# Substitutions in an antibody Fv against diphthamide biosynthesis protein 4

The starting design was an antibody Fv with no reliably predicted position on its target, the DPH-type MB domain of diphthamide biosynthesis protein 4 from Candida glabrata.

Target sequence: GLDEFNLDEFEFNEEKLEYVMTCPRCQSGGGFVLSEDMLEECIEDGLTESEEQGYQVLTQCTACSLWLKVNFF

Starting design: VH: QVQLVQSGAEVKKPGASVKVSCKGSGYAFITKPIHWVRQAPGQRLEWIGEIQPYEGEAKYNQKFKGRVTLTVDISASTAYMELSSLRSEDTAVYYCARRRYDIESKEMDFIWGQGTLVTVSS VL: DVVMTQSPLSLPVTPGEPASISCRSSQSLLDRAGKIRLNWYLQKPGQSPQLLIYGASNRTSGVPDRFSGSGSGTDFTLKISRVEAEDVGVYYCMQFYTDPLTFGQGTKVEIK

Here is the predicted structure of the unmutated complex.
Amino acid sequence: GLDEFNLDEFEFNEEKLEYVMTCPRCQSGGGFVLSEDMLEECIEDGLTESEEQGYQVLTQCTACSLWLKVNFF
Amino acid sequence: QVQLVQSGAEVKKPGASVKVSCKGSGYAFITKPIHWVRQAPGQRLEWIGEIQPYEGEAKYNQKFKGRVTLTVDISASTAYMELSSLRSEDTAVYYCARRRYDIESKEMDFIWGQGTLVTVSS
Amino acid sequence: DVVMTQSPLSLPVTPGEPASISCRSSQSLLDRAGKIRLNWYLQKPGQSPQLLIYGASNRTSGVPDRFSGSGSGTDFTLKISRVEAEDVGVYYCMQFYTDPLTFGQGTKVEIK
Repeated sequence: GLDEFNLDEFEFNEEKLEYVMTCPRCQSGGGFVLSEDMLEECIEDGLTESEEQGYQVLTQCTACSLWLKVNFF
Repeated sequence: QVQLVQSGAEVKKPGASVKVSCKGSGYAFITKPIHWVRQAPGQRLEWIGEIQPYEGEAKYNQKFKGRVTLTVDISASTAYMELSSLRSEDTAVYYCARRRYDIESKEMDFIWGQGTLVTVSS
Repeated sequence: DVVMTQSPLSLPVTPGEPASISCRSSQSLLDRAGKIRLNWYLQKPGQSPQLLIYGASNRTSGVPDRFSGSGSGTDFTLKISRVEAEDVGVYYCMQFYTDPLTFGQGTKVEIK
């Protein structure tokens, strides 16, 4: 399975309205970026029964191509 | 643009198996489930199941439990549906589909493959 | 599983007259965010299903305004204010609130 993180482990960039996190593998500072549009798409994809357990979105490091699973509400 | 392209029509005898492929392009294949749906002549659409590519985990409609297997090949961006112990009532068009949310229009829909006719006859 | 029940199953219509299709779910399709996980599709002969209405009441781009959807919870209605020849086909409601995804039986709309 993929390594999992919570969205609250990301930093929110107020200027771009994006969540960012340093890649834990390659240490790229903007390695993972999740826009609010990506999160909205995940919610609207109709993941059933997700409201109590939250939602999961996949994102890939732009530098080293590591995939992560990110949990959010 | 997002596309799902399915393998061609198949003719099978009762008791055989069929494996239908569905190649996705235009998106990150690992990120979205692939759904499988079929429609027998004159019948309603039936959901067969779905597979999540990143975990390889499948969920199945209980009607097909034990006869259907869903798999993925991430490197080929291809999902597969295998149906075993075929019967004449399995004659149908089989579709793969992926859900799509369009941010601008706020529409949630399916992107459908073109369909694969499977005919089961002796 | 969520059971989706449509009525009527067959709906012959004189051109220009209204049509109404009912869809009932065995449980609520309204999520906590206020989204209704119900879509209406039209399947014309020889084609894959096409989305008409999403979220119970929202028309898809390019769908004429003679189509309208309503309902919340478990009772949903698709209305066509004036049926035209191009509206012929089988109409399905589908829930995507929970797996397995389930469809209604279909309502065949045809010109009499």

All structures, and the effect of every substitution, were computed rather than measured. Residues are numbered sequentially along each chain, not by an antibody convention. Each variant was made from, and compared with, the best design so far, called the baseline.

## Light-chain Arg37→Asn

Replacing this CDR-L1 arginine with asparagine left the prediction just as poor. Neither design settled convincingly on the target, so there were no contacts to compare, and the starting design remained the baseline.

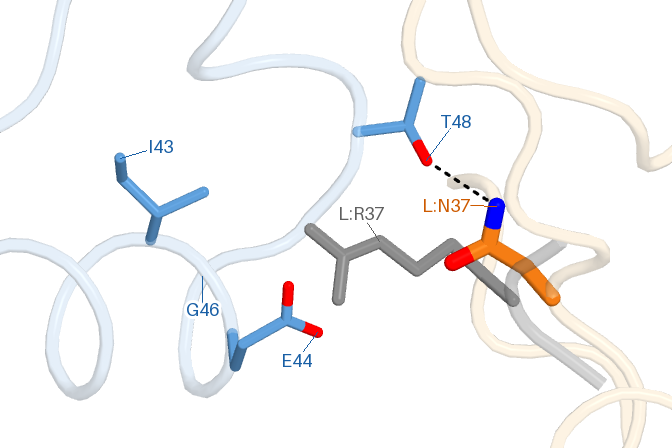
Light-chain Arg37→Asn, with the old side chain in gray, the new one in orange, and target Ile43, Glu44, Gly46 and Thr48 in blue. Only one of the repeated predictions is pictured each time, with dashes for its possible hydrogen bonds; the text goes by what most predictions agree on, which may be fewer bonds.

## Heavy-chain Met108→Asn / light-chain Tyr97→Leu

This pair produced a large predicted gain and became the baseline. The Fv now took up a defined position, with heavy-chain Asn108 in CDR-H3 hydrogen-bonded to the side chain and backbone of target Glu44. Light-chain Leu97 in CDR-L3 only grazed target Leu47 and Thr48. An amide can donate hydrogen bonds to an acidic helix as methionine cannot, and the smaller leucine may have eased crowding, but neither substitution was tested alone.

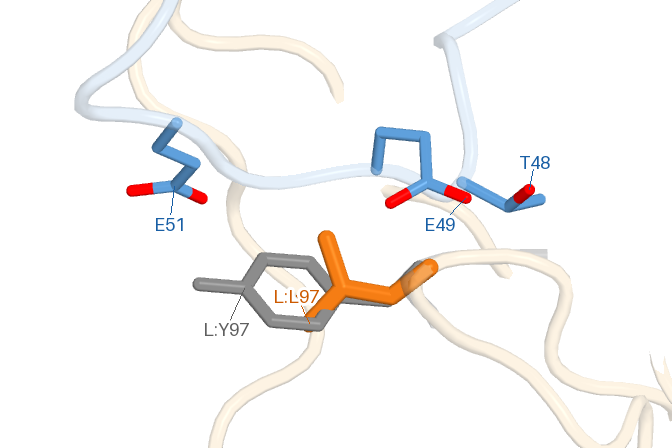
Light-chain Tyr97→Leu beside target Thr48, Glu49 and Glu51.

## Heavy-chain Ile30→Phe

With phenylalanine at this CDR-H1 position, the variant came out behind in the prediction. Isoleucine had rested against target Leu58 and Trp67, whereas phenylalanine merely brushed Leu58. New contacts from heavy-chain Lys32 and His35 did not compensate. Both side chains are hydrophobic, so the ring probably fitted these strand residues less well.

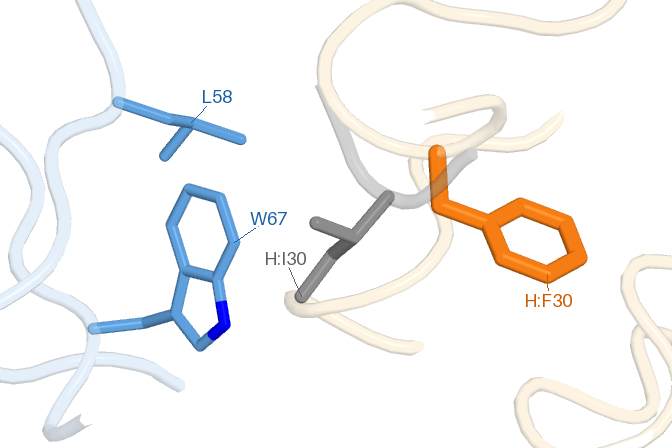
Heavy-chain Ile30→Phe with target Leu58 and Trp67.

## Heavy-chain Tyr101→Arg / heavy-chain Lys106→Asp / light-chain Phe96→Leu

Together these substitutions made the Fv far less likely to bind, by the model, and its placement became uncertain. Heavy-chain Tyr101 had hydrogen-bonded to target Glu40 and lain across Glu40, Glu41 and Glu44, while heavy-chain Lys106 formed a salt bridge with Glu40. Light-chain Phe96 had scarcely reached target Gly46. An aspartate facing glutamates plausibly caused repulsion, although its share of the loss could not be separated.

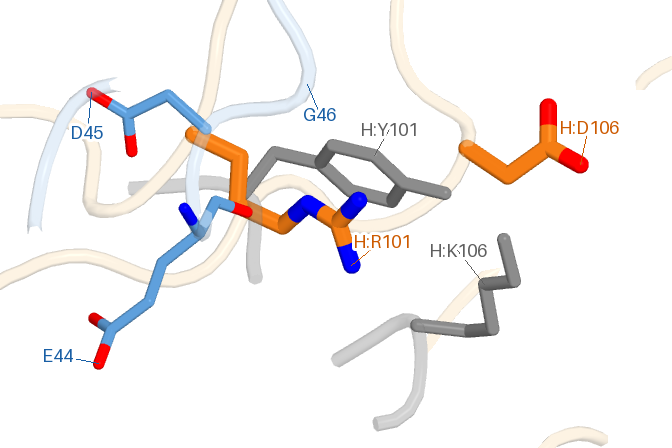
Heavy-chain Tyr101→Arg / Lys106→Asp near target Glu44, Asp45 and Gly46, with the old binder overlaid on the new pose.

## Heavy-chain Ile30→Leu / Tyr54→Leu

Leucine at both positions made no appreciable difference to the prediction, and the baseline stood. Heavy-chain residue 30 lost target Leu58 and only skimmed Trp67, while heavy-chain residue 54 in CDR-H2 kept Leu58 and exchanged Leu2 and Lys69 for Trp67. The Fv shifted, bringing heavy-chain Tyr27 against Trp67 and Thr31 against Leu58. The hydrophobic patch thus stayed covered, which may explain the tie.

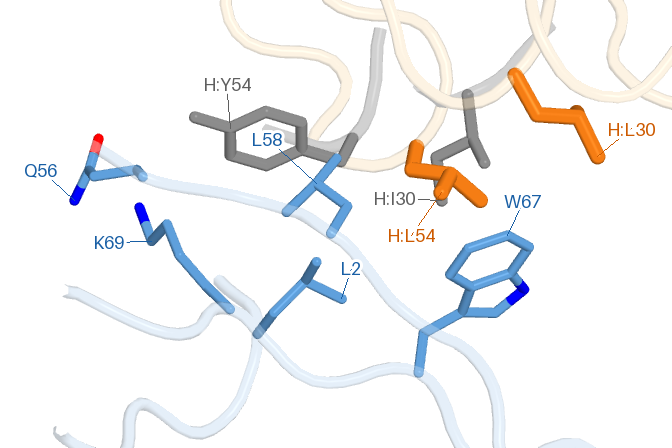
Heavy-chain Ile30→Leu / Tyr54→Leu among target Leu2, Gln56, Leu58, Trp67 and Lys69.

## Heavy-chain Ser105→Thr

The threonine variant ranked level with the baseline and was not retained. Neither side chain made lasting contact with the target, so the extra methyl group presumably had little to act on. Elsewhere, light-chain Arg32 gained a salt bridge to target Glu51 and light-chain Asp99 reached Leu47, without evident benefit.

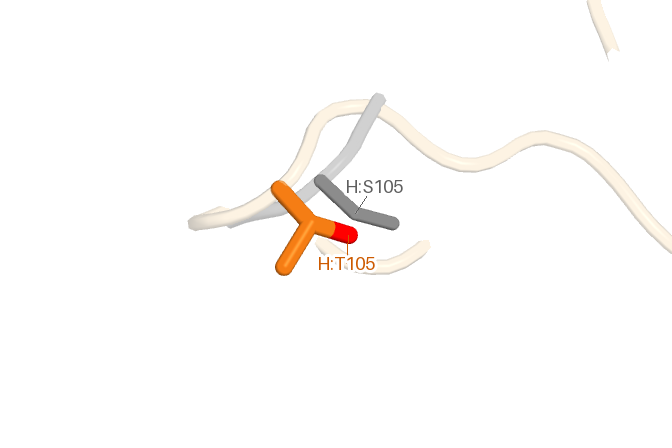
Heavy-chain Ser105→Thr, with no target residue near enough to be drawn.

## Heavy-chain Asn108→Tyr / light-chain Arg37→Gln

A large predicted loss followed these substitutions, leaving no dependable arrangement of the complex. In the baseline, heavy-chain Asn108 had hydrogen-bonded to target Glu44, and light-chain Arg37 to the backbone of Ile43 and Glu44. Tyrosine may have been too bulky for the former site, or the shorter, neutral glutamine unable to serve the latter.

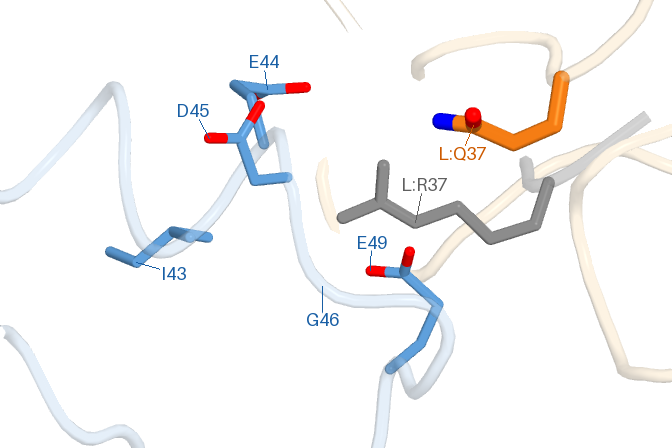
Light-chain Arg37→Gln near target Ile43, Glu44, Asp45, Gly46 and Glu49.

## Heavy-chain Thr31→Leu / heavy-chain Tyr101→Arg / light-chain Asp99→Leu

This variant fell far behind in the prediction and could not be placed reliably. Previously, heavy-chain Thr31 had touched target Trp67, light-chain Asp99 had touched Thr48, and heavy-chain Tyr101 had covered the helix glutamates. The recurrence of Tyr101→Arg suggested that positive charge could not replace the ring and its hydroxyl, though the accompanying substitutions might also have contributed.

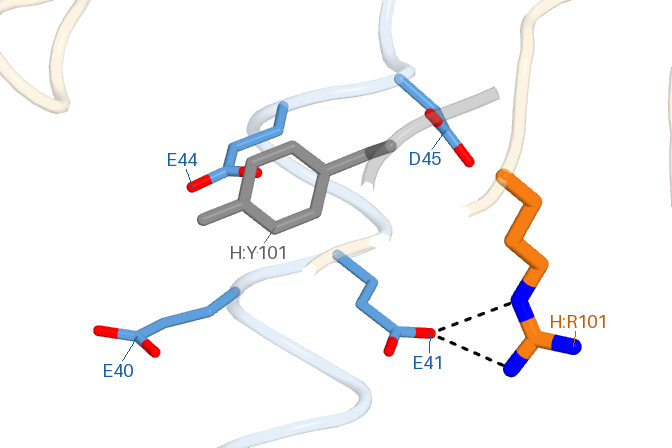
Heavy-chain Tyr101→Arg with target Glu40, Glu41, Glu44 and Asp45.

## Heavy-chain Glu55→Gln

Neutralizing this CDR-H2 glutamate gave a predicted loss. Its salt bridge to target Lys69 dwindled to a glancing contact, and new interactions elsewhere, including a bridge from light-chain Arg32 to target Glu52, did not make up the difference. Because glutamine is nearly the same size as glutamate, the missing charge was the likely cause.

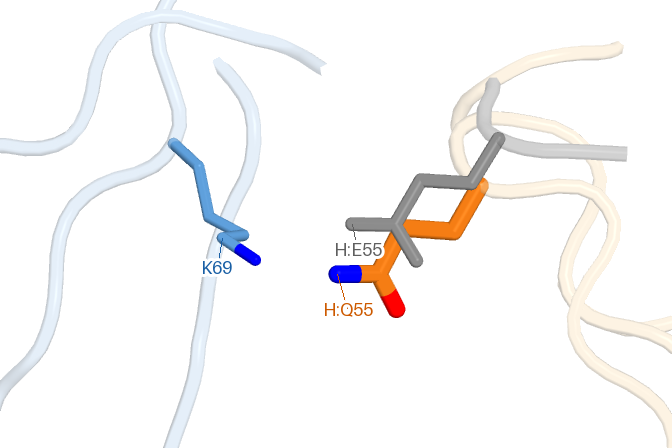
Heavy-chain Glu55→Gln beside target Lys69.

## Heavy-chain Ile30→Asn / heavy-chain Tyr101→Arg / light-chain Lys35→Arg

By the model, this combination was much less likely to bind, and no trustworthy interface emerged. It put a polar residue where heavy-chain Ile30 had met target Leu58 and Trp67, and again removed heavy-chain Tyr101. Light-chain Lys35 had leaned on target Glu44 and formed a salt bridge with it; arginine preserved the charge but altered the shape. Any of these changes could have mattered.

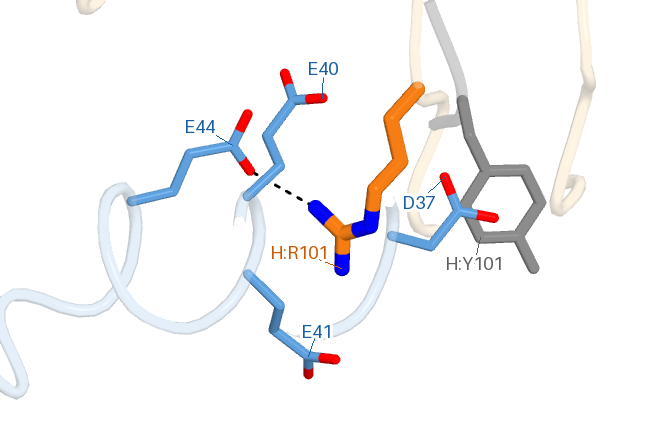
Heavy-chain Tyr101→Arg near target Asp37, Glu40, Glu41 and Glu44, with the old binder superimposed on the new pose.

## Heavy-chain Tyr54→Phe / Glu55→Asp

These conservative substitutions were neutral in the prediction and were not carried forward. Phenylalanine still lay against target Leu2, Leu58 and Lys69, and aspartate kept the salt bridge to Lys69. Some CDR-H3 contacts disappeared as others formed elsewhere. Set beside the glutamine variant, this suggested that charge mattered more than length at heavy-chain position 55, and that the neighboring hydroxyl was dispensable.

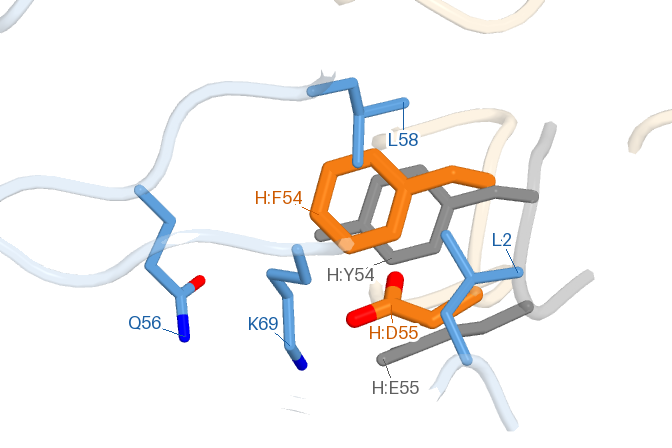
Heavy-chain Tyr54→Phe / Glu55→Asp with target Leu2, Gln56, Leu58 and Lys69.

## Heavy-chain Tyr54→Asp / light-chain Arg32→Phe

The prediction hardly moved with this pair, so the baseline was unchanged. Heavy-chain Asp54 gave up target Leu2 but kept Leu58 and formed a salt bridge with Lys69. Light-chain Arg32 had touched target Glu51 and Phe73, whereas phenylalanine spread over Thr48, Ser50, Glu51 and Tyr55. The new interactions may simply have balanced the old.

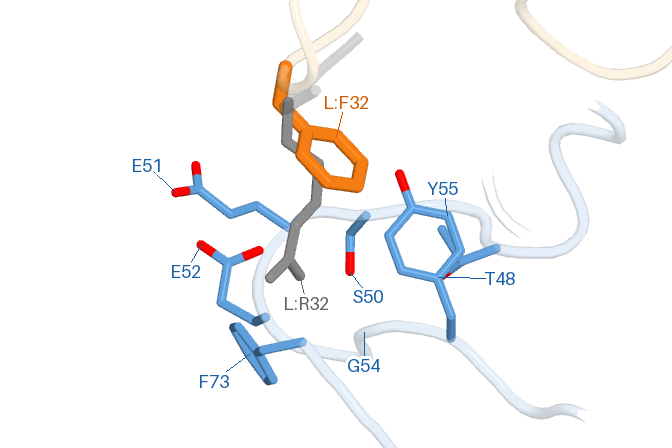
Light-chain Arg32→Phe among target residues including Thr48, Ser50, Glu51, Tyr55 and Phe73.

## Heavy-chain Ile103→Val / light-chain Thr98→Lys / light-chain Asp99→Leu

This variant came out ahead in the prediction and became the baseline. Heavy-chain residue 103 stayed on target Asp37 and traded Glu40 for Glu41. Light-chain Thr98 had grazed target Thr48, but lysine found no consistent partner, while light-chain residue 99 moved from Thr48 to Leu47. Pairing leucine with leucine may have helped, as may a more positive CDR-L3 near an acidic target, but no substitution could be credited individually.

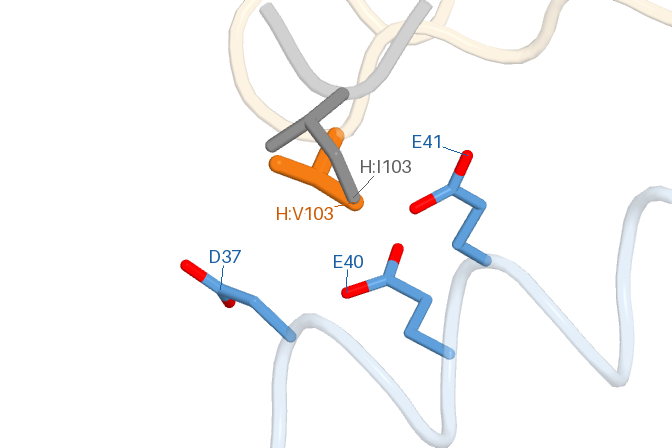
Heavy-chain Ile103→Val beside target Asp37, Glu40 and Glu41.

## Heavy-chain Lys32→His

Histidine here brought neither a predicted gain nor a loss, and lysine was kept. Salt bridges to target Glu41 and Asp45 gave way to a hydrogen bond with Asp45. A polar contact apparently sufficed, perhaps because exposed salt bridges often contribute little in competition with water.

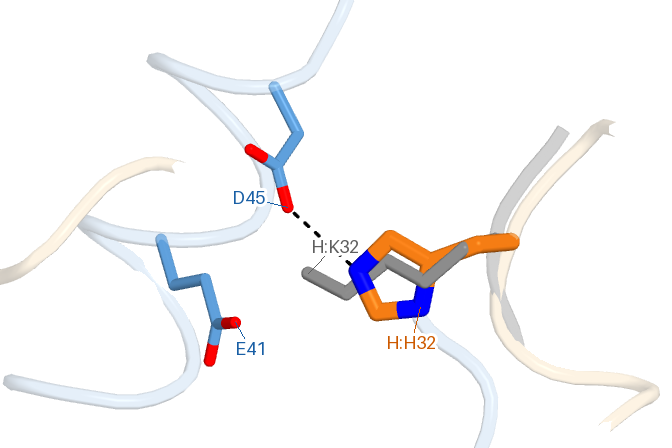
Heavy-chain Lys32→His with target Glu41 and Asp45.

## Light-chain Ala33→Arg

Arginine at this CDR-L1 position yielded a slight predicted gain and joined the baseline. Alanine had made no regular contact, whereas the longer side chain reached target Ile43. Light-chain Arg32 also gained a backbone hydrogen bond to target Glu51, although light-chain Lys35 lost its packing against Glu44. The new arginine formed no salt bridge, so reach or overall charge may have accounted for the small benefit.

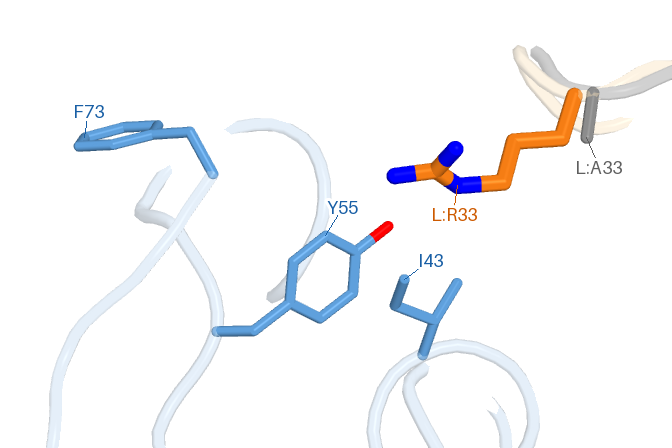
Light-chain Ala33→Arg near target Ile43, Tyr55 and Phe73.

## Heavy-chain Thr31→Met / Tyr54→Met

Methionine at both positions left the Fv less likely to bind, by the model. Heavy-chain residue 31 still touched target Trp67. Heavy-chain Met54 kept target Leu2 and Leu58 and reached Trp67, but lost the tyrosine's contact with Lys69 and hydrogen bond to Gln56. Meanwhile, heavy-chain Ala28 left Trp67 and Ile30 left Leu58. Since other variants had tolerated leucine, phenylalanine and aspartate at position 54, disturbed packing nearby seemed a likelier explanation than removal of the tyrosine itself.

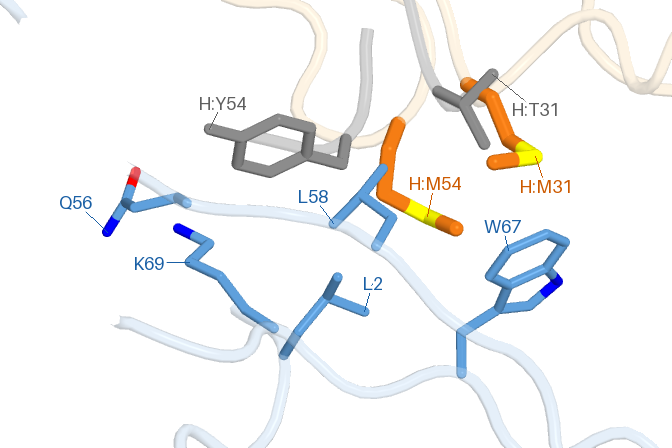
Heavy-chain Thr31→Met / Tyr54→Met among target Leu2, Gln56, Leu58, Trp67 and Lys69.

## Heavy-chain Lys32→Asn / light-chain Arg37→Tyr / light-chain Leu99→Trp

These substitutions led to a large predicted loss, and the Fv no longer had a well-defined position. Heavy-chain Lys32 had paired with target Glu41 and Asp45, light-chain Arg37 had hydrogen-bonded to the Gly46 backbone, and light-chain Leu99 had rested on Leu47. Histidine had already replaced the lysine without penalty, so crowding of the target loop by the new aromatic rings was a plausible, though unproven, cause.

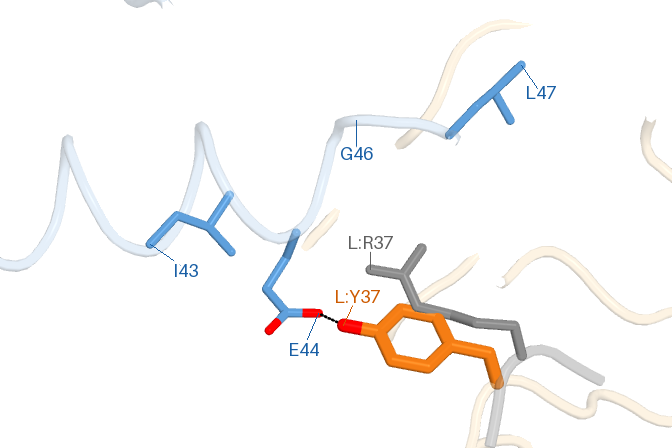
Light-chain Arg37→Tyr with target Ile43, Glu44, Gly46 and Leu47.

## Heavy-chain Ala28→Trp / light-chain Arg32→Asn / light-chain Leu97→Gln

This combination finished about even with the baseline in the prediction and was not adopted. Heavy-chain Trp28 touched target Trp67, as alanine had, and light-chain Asn32 still engaged target Glu51, now hydrogen-bonding through its side chain. Light-chain Gln97 retained the backbone hydrogen bonds to target Thr48 and added side-chain bonding and packing. Heavy-chain Ile30 lost target Leu58, which may have offset these additions.

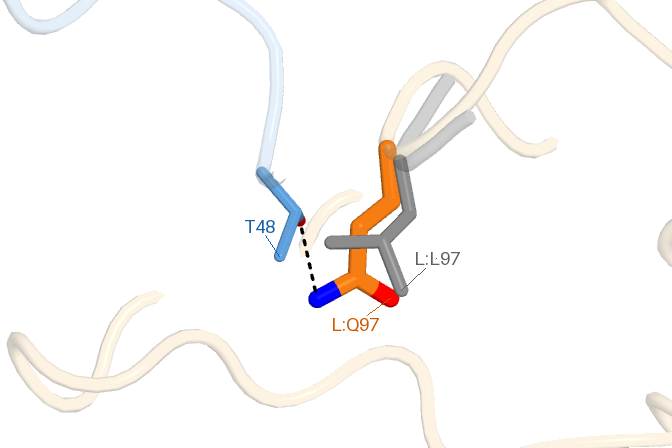
Light-chain Leu97→Gln beside target Thr48.

## The final design

The best design carried heavy-chain Ile103→Val / Met108→Asn and light-chain Ala33→Arg / Tyr97→Leu / Thr98→Lys / Asp99→Leu. It came out far ahead of the start in the prediction, with moderate confidence in the modelled interface.

Final design: VH: QVQLVQSGAEVKKPGASVKVSCKGSGYAFITKPIHWVRQAPGQRLEWIGEIQPYEGEAKYNQKFKGRVTLTVDISASTAYMELSSLRSEDTAVYYCARRRYDVESKENDFIWGQGTLVTVSS VL: DVVMTQSPLSLPVTPGEPASISCRSSQSLLDRRGKIRLNWYLQKPGQSPQLLIYGASNRTSGVPDRFSGSGSGTDFTLKISRVEAEDVGVYYCMQFLKLPLTFGQGTKVEIK

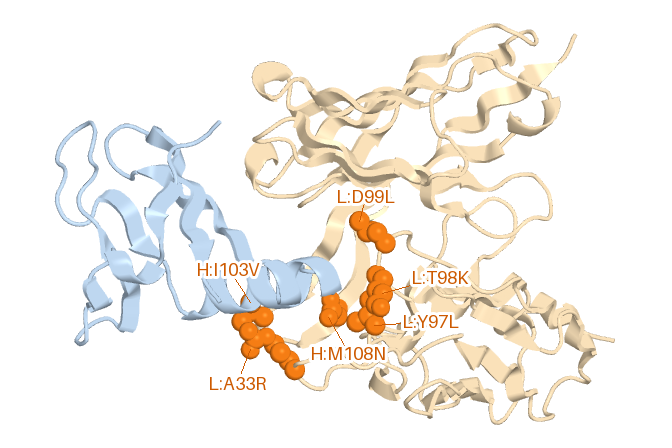
The whole final complex, with the target in pale blue, the binder in pale orange, and side chains that differ from the start as orange spheres.

## What this target wants from a binder

Along the target's acidic helix, from Asp37 to Asp45, the predictions favored hydrogen-bond donors and well-placed positive charges. Heavy-chain Asn108 and light-chain Lys35 met Glu44, heavy-chain Tyr101 and Lys106 met Glu40, and either lysine or histidine served at heavy-chain position 32. At the adjoining stretch from Gly46 to Thr48, the favored design used light-chain Arg37 to reach the target backbone, light-chain Leu99 to cover Leu47, and the backbone of light-chain residue 97 to hold Thr48.

On the target's strands, the predictions favored an aliphatic side chain at heavy-chain position 30, by Leu58 and Trp67, and an acidic one at heavy-chain position 55, facing Lys69. Both preferences were supported by single substitutions, as was the slight advantage of arginine at light-chain position 33. Heavy-chain position 54 accepted several kinds of side chain.

The predictions disfavored phenylalanine at heavy-chain position 30, loss of charge at 55, and methionines at 31 and 54 together. The largest predicted losses accompanied heavy-chain Tyr101→Arg, Lys106→Asp or Asn108→Tyr, replacement of light-chain Arg37 once an interface had formed, and light-chain Leu99→Trp. Those losses all arose in combinations, so they argue for caution at each position without establishing which substitution was responsible.